Mutating a minibinder against a bacterial DUF922 domain-containing protein

A histidine stands out at this site on the target, a bacterial DUF922 domain-containing protein. It projects from a helix beside an open strand edge, where the 71-residue minibinder lays down its fourth strand. All structures and binding effects described here are computed, and none comes from a laboratory measurement.

Target sequence: MALLNLKFLFLFFFSVLTQENEPVISWNPSNKITWSDFKGKPIVNSDAVATTASGITFGFSITQKSNNDVVAFTTEVNAHFYPKQSWYKVERADAHILDHERLHFDITELYARKFRYRIGLLKVSNSIKKQLQKMHNDINSELAEMQDKYDSETDFSRNFTSQALWKAYIDAELKKYDKYLYVN

Starting binder sequence: MRKRNRKRKRKKKKFKLYIEIGGIKIYITFKMEQDDDGDIEYLLEIIIYKGDEVIIKIIFIQIEINIYIGN

Folding the sequences together gives this model.
């Protein structure tokens, strides 16, 4: 009699269901996004030269006994880039602007790593669903705040000195959280 | 992005499966709902009867998607 592997079932369902959504690119230290990955239609009347659509995809499962006691949980956290929602103006984009957009995705990865770290501090309990949902909300609020600060302080890449400082800062933070890298 | 549970348009899928092997009975119920905000909730309930013993595993799966647009 083969036993069901609940973690394998979760990973299988998560993989199948994400295939039904729009295409995504998972953050990978060995394969950086390029302009060819920005497939959205440019917004001509926007002052922006490029936009990066990225975010955290969070999946979790909770296993309960018949008395509703939680006995296990699993999670998967991915930093995703959205090609069809990301765009650039070919005539105005350059390598410096690409580096700016790449750092938007790096910031999303940083908060995915922070989220994985915080999840690792949690213990199985009957309140785990509420804890996971609250933690996810907190992470996304912090991510949004950091992304806004990044664009504001760099003046959307136009402040070269600020841009370089942000790159160094995020690279150092990613290294600090290096053991929370997830490559599927 | 905050989860919104008040959207009126929802995608729903439901599936049930029954398996019996060697006197062990397995009932699987799968339900899926996706709201307009893109948040997805799955309920996977597995009920196993082995002789007089009943084992219920309720697997709640939620996938939450948040997208930030940076310039």
């Amino acid at each position: 009699m083969a036993l069901l592997n609940l973690k394998f079932l979760f990973l299988f369902f998560f993989s199948v269901l994400t295939q039904e959504n729009e295409p995504v690119i998972s953050w990978n230290p060995s394969n950086k996004i390029t302009w060819s990955d920005f497939k959205g239609k440019p917004i001509v009347n926007s002052d922006a030269v490029a936009t990066t659509a990225s975010g955290i995809t969070f999946g979790f499962s909770i296993t309960q006994k018949s008395n509703n006691d939680v006995v296990a949980f699993t999670t998967e956290v991915n930093a995703h880039f959205y090609p069809k929602q990301s765009w650039y103006k070919v005539e105005r984009a350059d390598a410096h602007i690409l580096d700016h957009e790449r750092l938007h995705f790096d910031i999303t990865e940083l908060y995915a790593r922070k989220f994985r770290y915080r999840i690792g501090l949690l213990k199985v309990s009957n309140s785990i669903k509420k804890q996971l949902q609250k933690m996810h909300n907190d992470i996304n609020s912090e991510l949004a705040e950091m992304q806004d600060k990044y664009d504001s302080e760099t003046d959307f890449s136009r402040n070269f000195t600020s841009q370089a400082l942000w790159k160094a800062y995020i690279d150092a933070e990613l290294k600090k959280y290096d053991k929370y890298l997830y490559v599927n | 992005m905050r989860k919104r549970n008040r959207k009126r348009k929802r995608k729903k899928k439901k599936f049930k499966l029954y398996i019996e092997i060697g006197g062990i009975k397995i009932y699987i119920t799968f339900k899926m709902e996706q709201d307009d905000d893109g948040d997805i909730e799955y309920l996977l309930e597995i009920i196993i009867y082995k002789g007089d013993e009943v084992i219920i595993k309720i697997i709640f799966i939620q996938i939450e998607i948040n997208i930030y647009i940076g310039n």

That histidine is target His136, and in the starting model it hydrogen-bonds to binder Glu64 and Asn66. The even-numbered binder residues from Ile58 to Gly70 pair their backbones with the target strand, running from its Gln64 back to its Thr52. The binder isoleucines between them face target residues such as Leu6, Phe10, Phe14 and Tyr82. Each mutant is built on the running best, which at first is this starting design.

1. For I69F/G70D, predicted binding to the target is much higher. Both positions lie near the end of the binder's fourth strand. Phe69 keeps the isoleucine's contacts with target Thr51 and Ala53 and also reaches Gln85. Binder Asp70 retains the backbone hydrogen bond to target Thr52 and sets a side chain against His104 and Gln147, where glycine has none. Filling more space plausibly outweighs the cost of bringing an acid near target Asp148 and Asp151, though neither mutation can be credited alone. Both are carried forward.

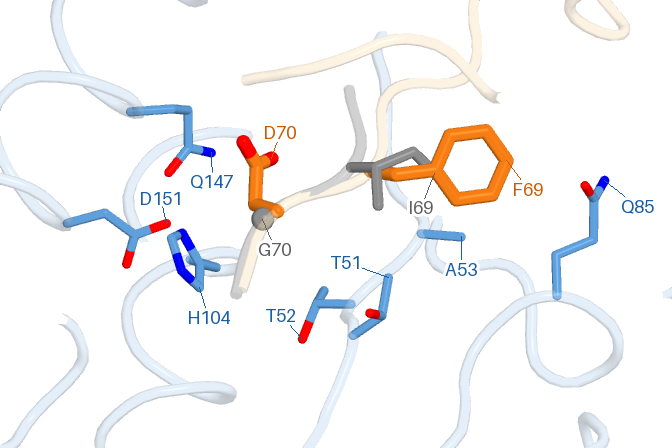
The I69F/G70D site, with old side chains in gray, new ones in orange, and target residues including Thr51, Ala53, Gln85, His104 and Gln147 in blue. Dashes in these pictures mark polar contacts in a single prediction; some don't hold up in repeat predictions, and the text doesn't count them.

2. The Y68E mutant's engagement with the target likely fades. Binder Tyr68 pairs its backbone with target Ser54, whereas the glutamate lies against target Thr51 and Ala53. The binder settles differently, and its Ile58 and Phe60 lose their backbone bonds to target Gln64 and Ile62. Glutamate favors strands less than tyrosine does, which may help unsettle the pairing. Tyr68 stays.

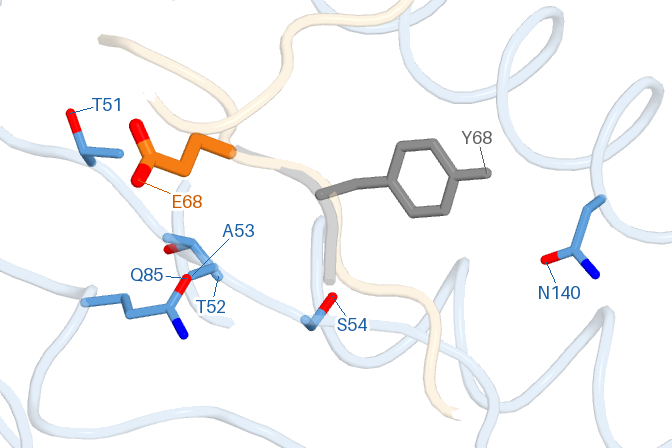
Y68E shown with target Thr51, Ala53, Ser54 and Gln85.

3. For E64H, the model expects binding to fall. Midway along the fourth strand, either residue bonds to the backbone of target Phe58 and rests against His136, so the local contacts do not explain the result. The losses appear nearby: binder Phe60 slips off the side chains of target Phe60 and Ile62, and binder Asn66 gives up its hydrogen bond to target Asn140. The mutation is dropped.

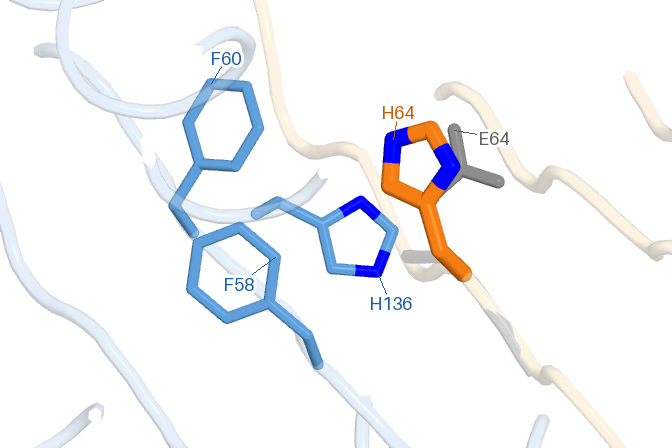
E64H beside target Phe58, Phe60 and His136.

4. With the running best as the baseline, F60Y lowers predicted affinity for the target. Binder Phe60 nestles among target Phe60, Ile62 and Lys129 and pairs its backbone with Ile62. In the mutant the binder is repositioned, with the tyrosine facing target Phe10 and Ser61, while binder Tyr42 and Leu44 leave target Leu17 and Phe13. The added hydroxyl may be a poor fit for the largely nonpolar spot that the phenylalanine occupies. Phe60 is retained.

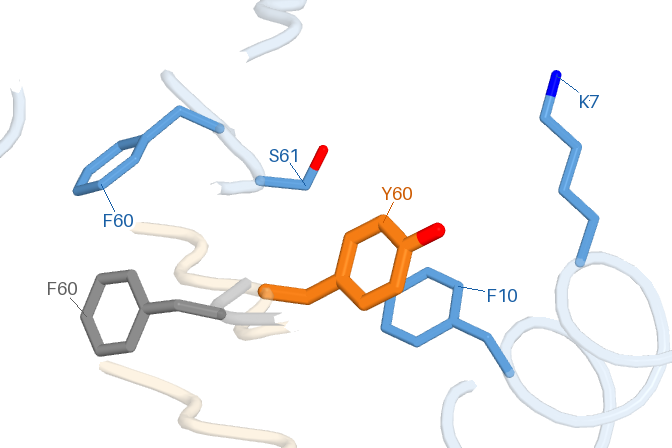
F60Y with target Lys7, Phe10, Phe60 and Ser61, the old binder laid onto the new pose.

5. Once I61V/Q62Y is made, the binder is expected to grip the target more loosely than the running best does. Beforehand, binder Ile61 touches target Phe10 and Ser61, while binder Gln62 pairs with target Phe60 and hydrogen-bonds to Gln133. Afterward, Val61 takes over the pairing with target Phe60, and Tyr62 turns toward target Phe14, Thr18, Thr57 and Phe58. The strand's register, meaning which residue pairs with which, has slipped by one. Losing the glutamine's hydrogen bond may contribute, but this mutant cannot separate the two mutations, and the pair is set aside.

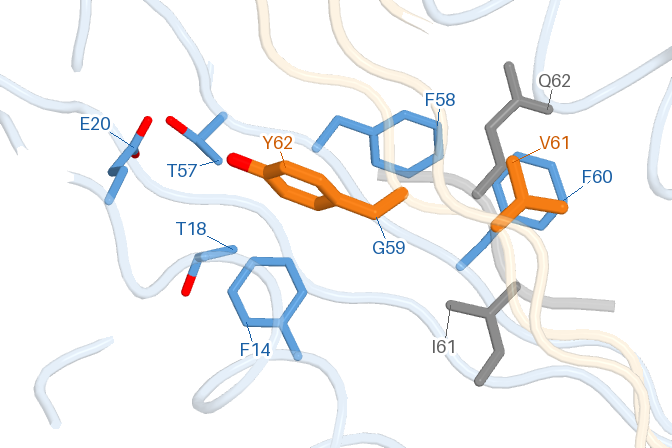
I61V/Q62Y among target Phe14, Thr18, Thr57, Phe58 and Phe60.

6. On this prediction, Y42S/Y68A would make binding weaker. Tyr42, on the binder's third strand, leans on target Leu17 and hydrogen-bonds to its backbone, whereas serine finds no lasting contact. Binder Ala68 only grazes target Thr52 and Ala53, and the tyrosine's backbone bond to Ser54 disappears as the binder moves. Removing two large rings probably costs buried surface, although the share of each is unclear. Both tyrosines stay.

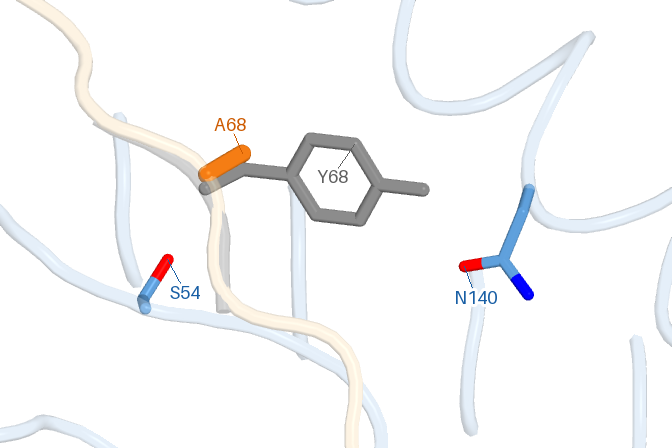
The Y68A mutation of Y42S/Y68A, with target Ser54 and Asn140.

7. For Y42A, computed binding to the target is lower. Alanine hardly reaches target Leu17 and has no hydroxyl to offer its backbone. Binder Lys11 and Lys13 gain salt bridges to target Glu20, but these evidently do not make up the difference. With position 42 now changed alone, the result suggests that a large side chain reaching the target helix is useful there. The running best is unchanged.

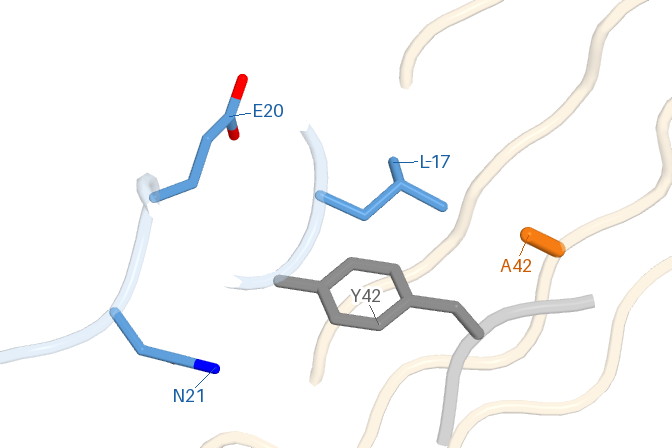
Y42A near target Leu17, Glu20 and Asn21.

8. The Q62K mutant's engagement with the target is predicted to fade. Lysine preserves both the backbone pairing and the side-chain contact with target Phe60, but lacks the glutamine's hydrogen bond to target Gln133. An amide can both donate and accept hydrogen bonds, so it may suit that partner better than a charged amine. Binder Phe60 also loses touch with target Phe60. Gln62 is kept.

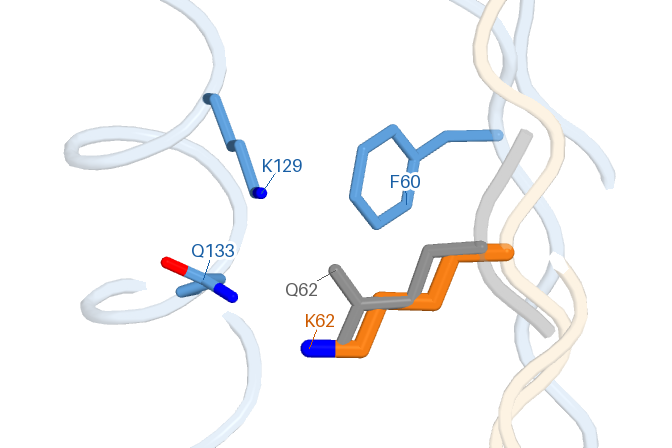
Q62K alongside target Phe60, Lys129 and Gln133.

9. For I40K, the model expects binding to fall. Ile40, on the binder's third strand, rests against target Asn21, while lysine merely brushes target Glu22 without forming a salt bridge. The binder rearranges, taking its Tyr42 from target Leu17 to Phe14 and breaking the backbone pairing of its Ile58 with target Gln64. A compact branched side chain seems to seat this region better than a flexible charged one. The mutation is discarded.

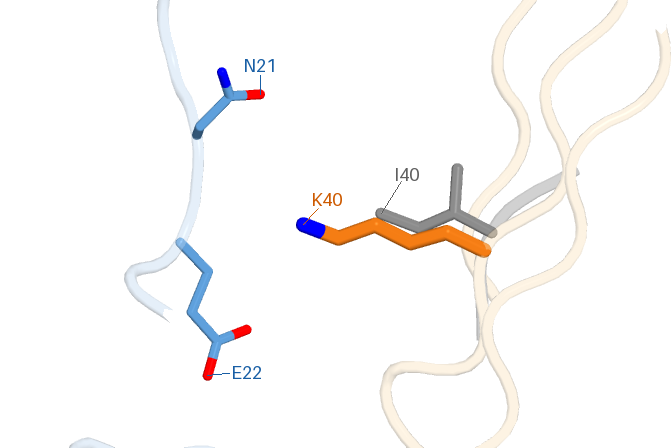
I40K next to target Asn21 and Glu22.

10. With the running best as the baseline, I67F raises predicted affinity for the target. Binder Ile67 touches target Tyr82. Phe67 instead pairs its backbone with target Ser54 and lays its ring against Leu143 and Ala144 on the neighboring helix. The fourth strand slides by one residue, so its odd-numbered positions now make the backbone bonds. Elsewhere, binder Phe15 takes over from Tyr42 at target Leu17, and binder Lys13 gains a salt bridge to target Glu20. Similar slips accompany predicted losses in earlier mutants, so the benefit probably depends on how the new ring fits this register. I67F is carried forward.

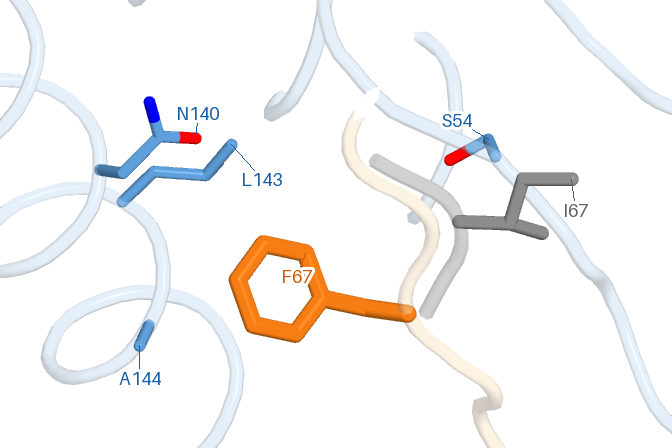
I67F with target Ser54, Asn140, Leu143 and Ala144, the old binder laid onto the new pose.

11. Once I61V is made, the binder is predicted to grip the target more tightly than the running best does. In the new register, binder Ile61 pairs with the backbone of target Phe60 and touches its side chain, and valine does the same. The contacts therefore leave the gain unexplained, though a smaller branched residue may fit more easily. Unlike in mutant 5, the valine arrives without Q62Y and on a strand that has already moved. It joins the running best.

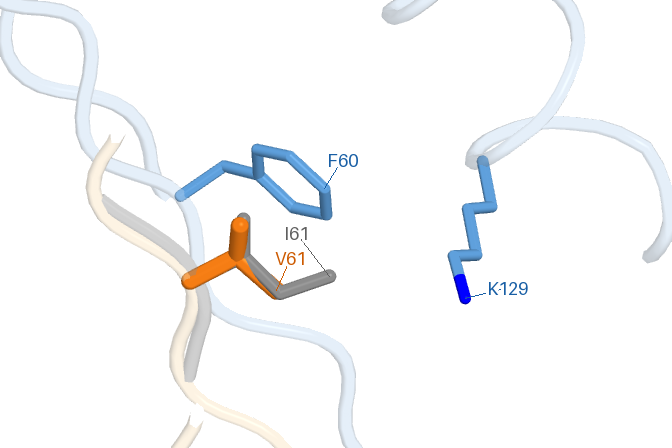
I61V beside target Phe60 and Lys129.

12. On this prediction, V61I/N66L would make binding about the same. Restoring isoleucine leaves the contacts with target Phe60 intact. Binder Leu66 lies against target Tyr82 as the asparagine does, but cannot reproduce its hydrogen bond to target Gln85. Since V61I undoes a favorable step, leucine may offer some compensation, but it is not tested alone. The running best keeps Val61 and Asn66.

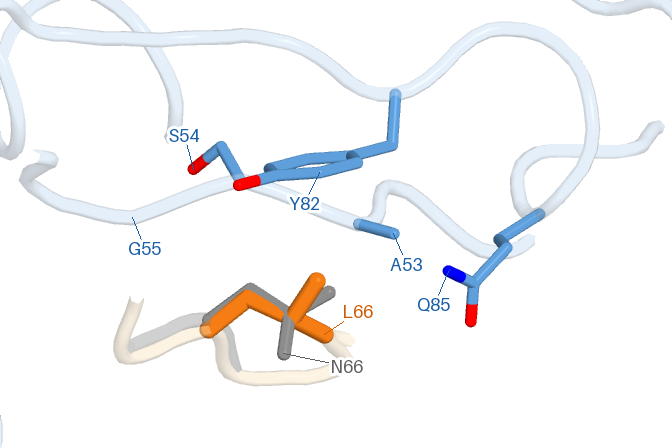
The N66L mutation of V61I/N66L, with target Ala53, Ser54, Gly55, Tyr82 and Gln85.

13. For I59Y, modelled binding to the target is lower. Binder Ile59 now sits against target Ile62 and Lys129. Tyrosine holds the backbone bond to Ile62, but its ring goes to target Gln64, and the salt bridge from binder Lys13 to target Glu20 is lost. This echoes F60Y in the earlier register, where a tyrosine also fails to stay on this patch, and suggests a preference for purely nonpolar side chains. Ile59 stays.

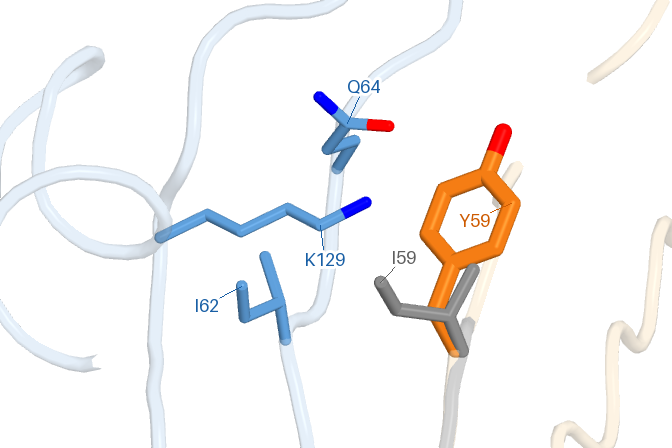
I59Y among target Ile62, Gln64 and Lys129.

14. The K13R mutant's predicted engagement with the target remains steady. On the binder's first strand, arginine preserves the salt bridge to target Glu20, though without the lysine's close side-chain packing. The shared positive charge seems to matter more than the shape that carries it. With no clear gain, Lys13 remains.

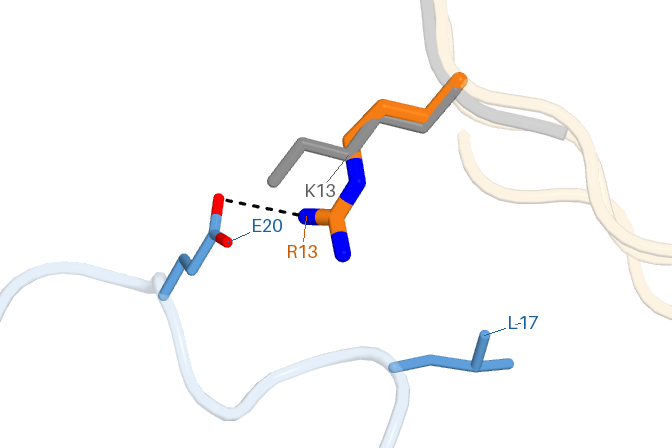
K13R near target Leu17 and Glu20.

15. For Y68D, the model expects binding to fall. In the current register, binder Tyr68 covers target Thr51, Ala53 and Gln85 and hydrogen-bonds to Gln85. The short aspartate retains only the contact with Thr51. It probably buries less surface and is harder to strip of water, in keeping with the result for glutamate at this position. The mutation is not kept.

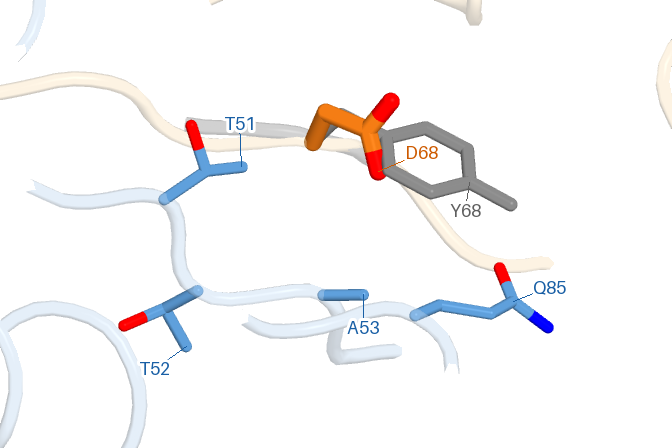
Y68D shown with target Thr51, Thr52, Ala53 and Gln85.

The best design overall is mutant 11, which carries I61V/I67F/I69F/G70D. It is predicted to bind far better than the starting design, and its interface is modelled with confidence.

Final binder sequence: MRKRNRKRKRKKKKFKLYIEIGGIKIYITFKMEQDDDGDIEYLLEIIIYKGDEVIIKIIFVQIEINFYFDN

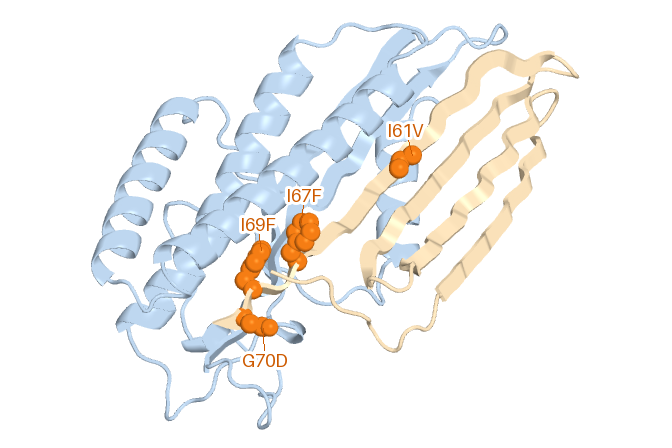
The whole final complex, with the target in pale blue, the binder in pale orange, and the side chains that differ from the start as orange spheres.

The predictions favor a binder that pairs a long strand with the target's open edge and lines it with nonpolar side chains. In the final register, binder positions 57, 59, 61, 63, 65, 67 and 69 carry that pairing, and Asn71 extends it to target Val49 and Ala50. Compact branched residues suit positions 59 and 61, opposite target Ile62 and Phe60, while binder Ile63 and Ile65, never varied here, flank target His136. Phenylalanine suits position 67, against target Ala144. Binder Phe69, by target His104 and Gln147, and binder Asp70, bonded to target Thr51, are supported only as a pair.

On the strand's other face, the models favor tyrosine at 68, over target Thr51, Ala53 and Gln85. Away from that strand, either lysine or arginine at binder position 13 serves target Glu20. Binder Ile40, Tyr42, Phe60, Gln62 and Glu64 all outperform their replacements, although those comparisons precede the change in register. The predictions argue against acids at 68, tyrosine at 59 or 60, lysine at 40 or 62, histidine at 64 and a small residue at 42. Because a single mutation can slide the whole strand, each preference is best read together with the target surface that the position faces.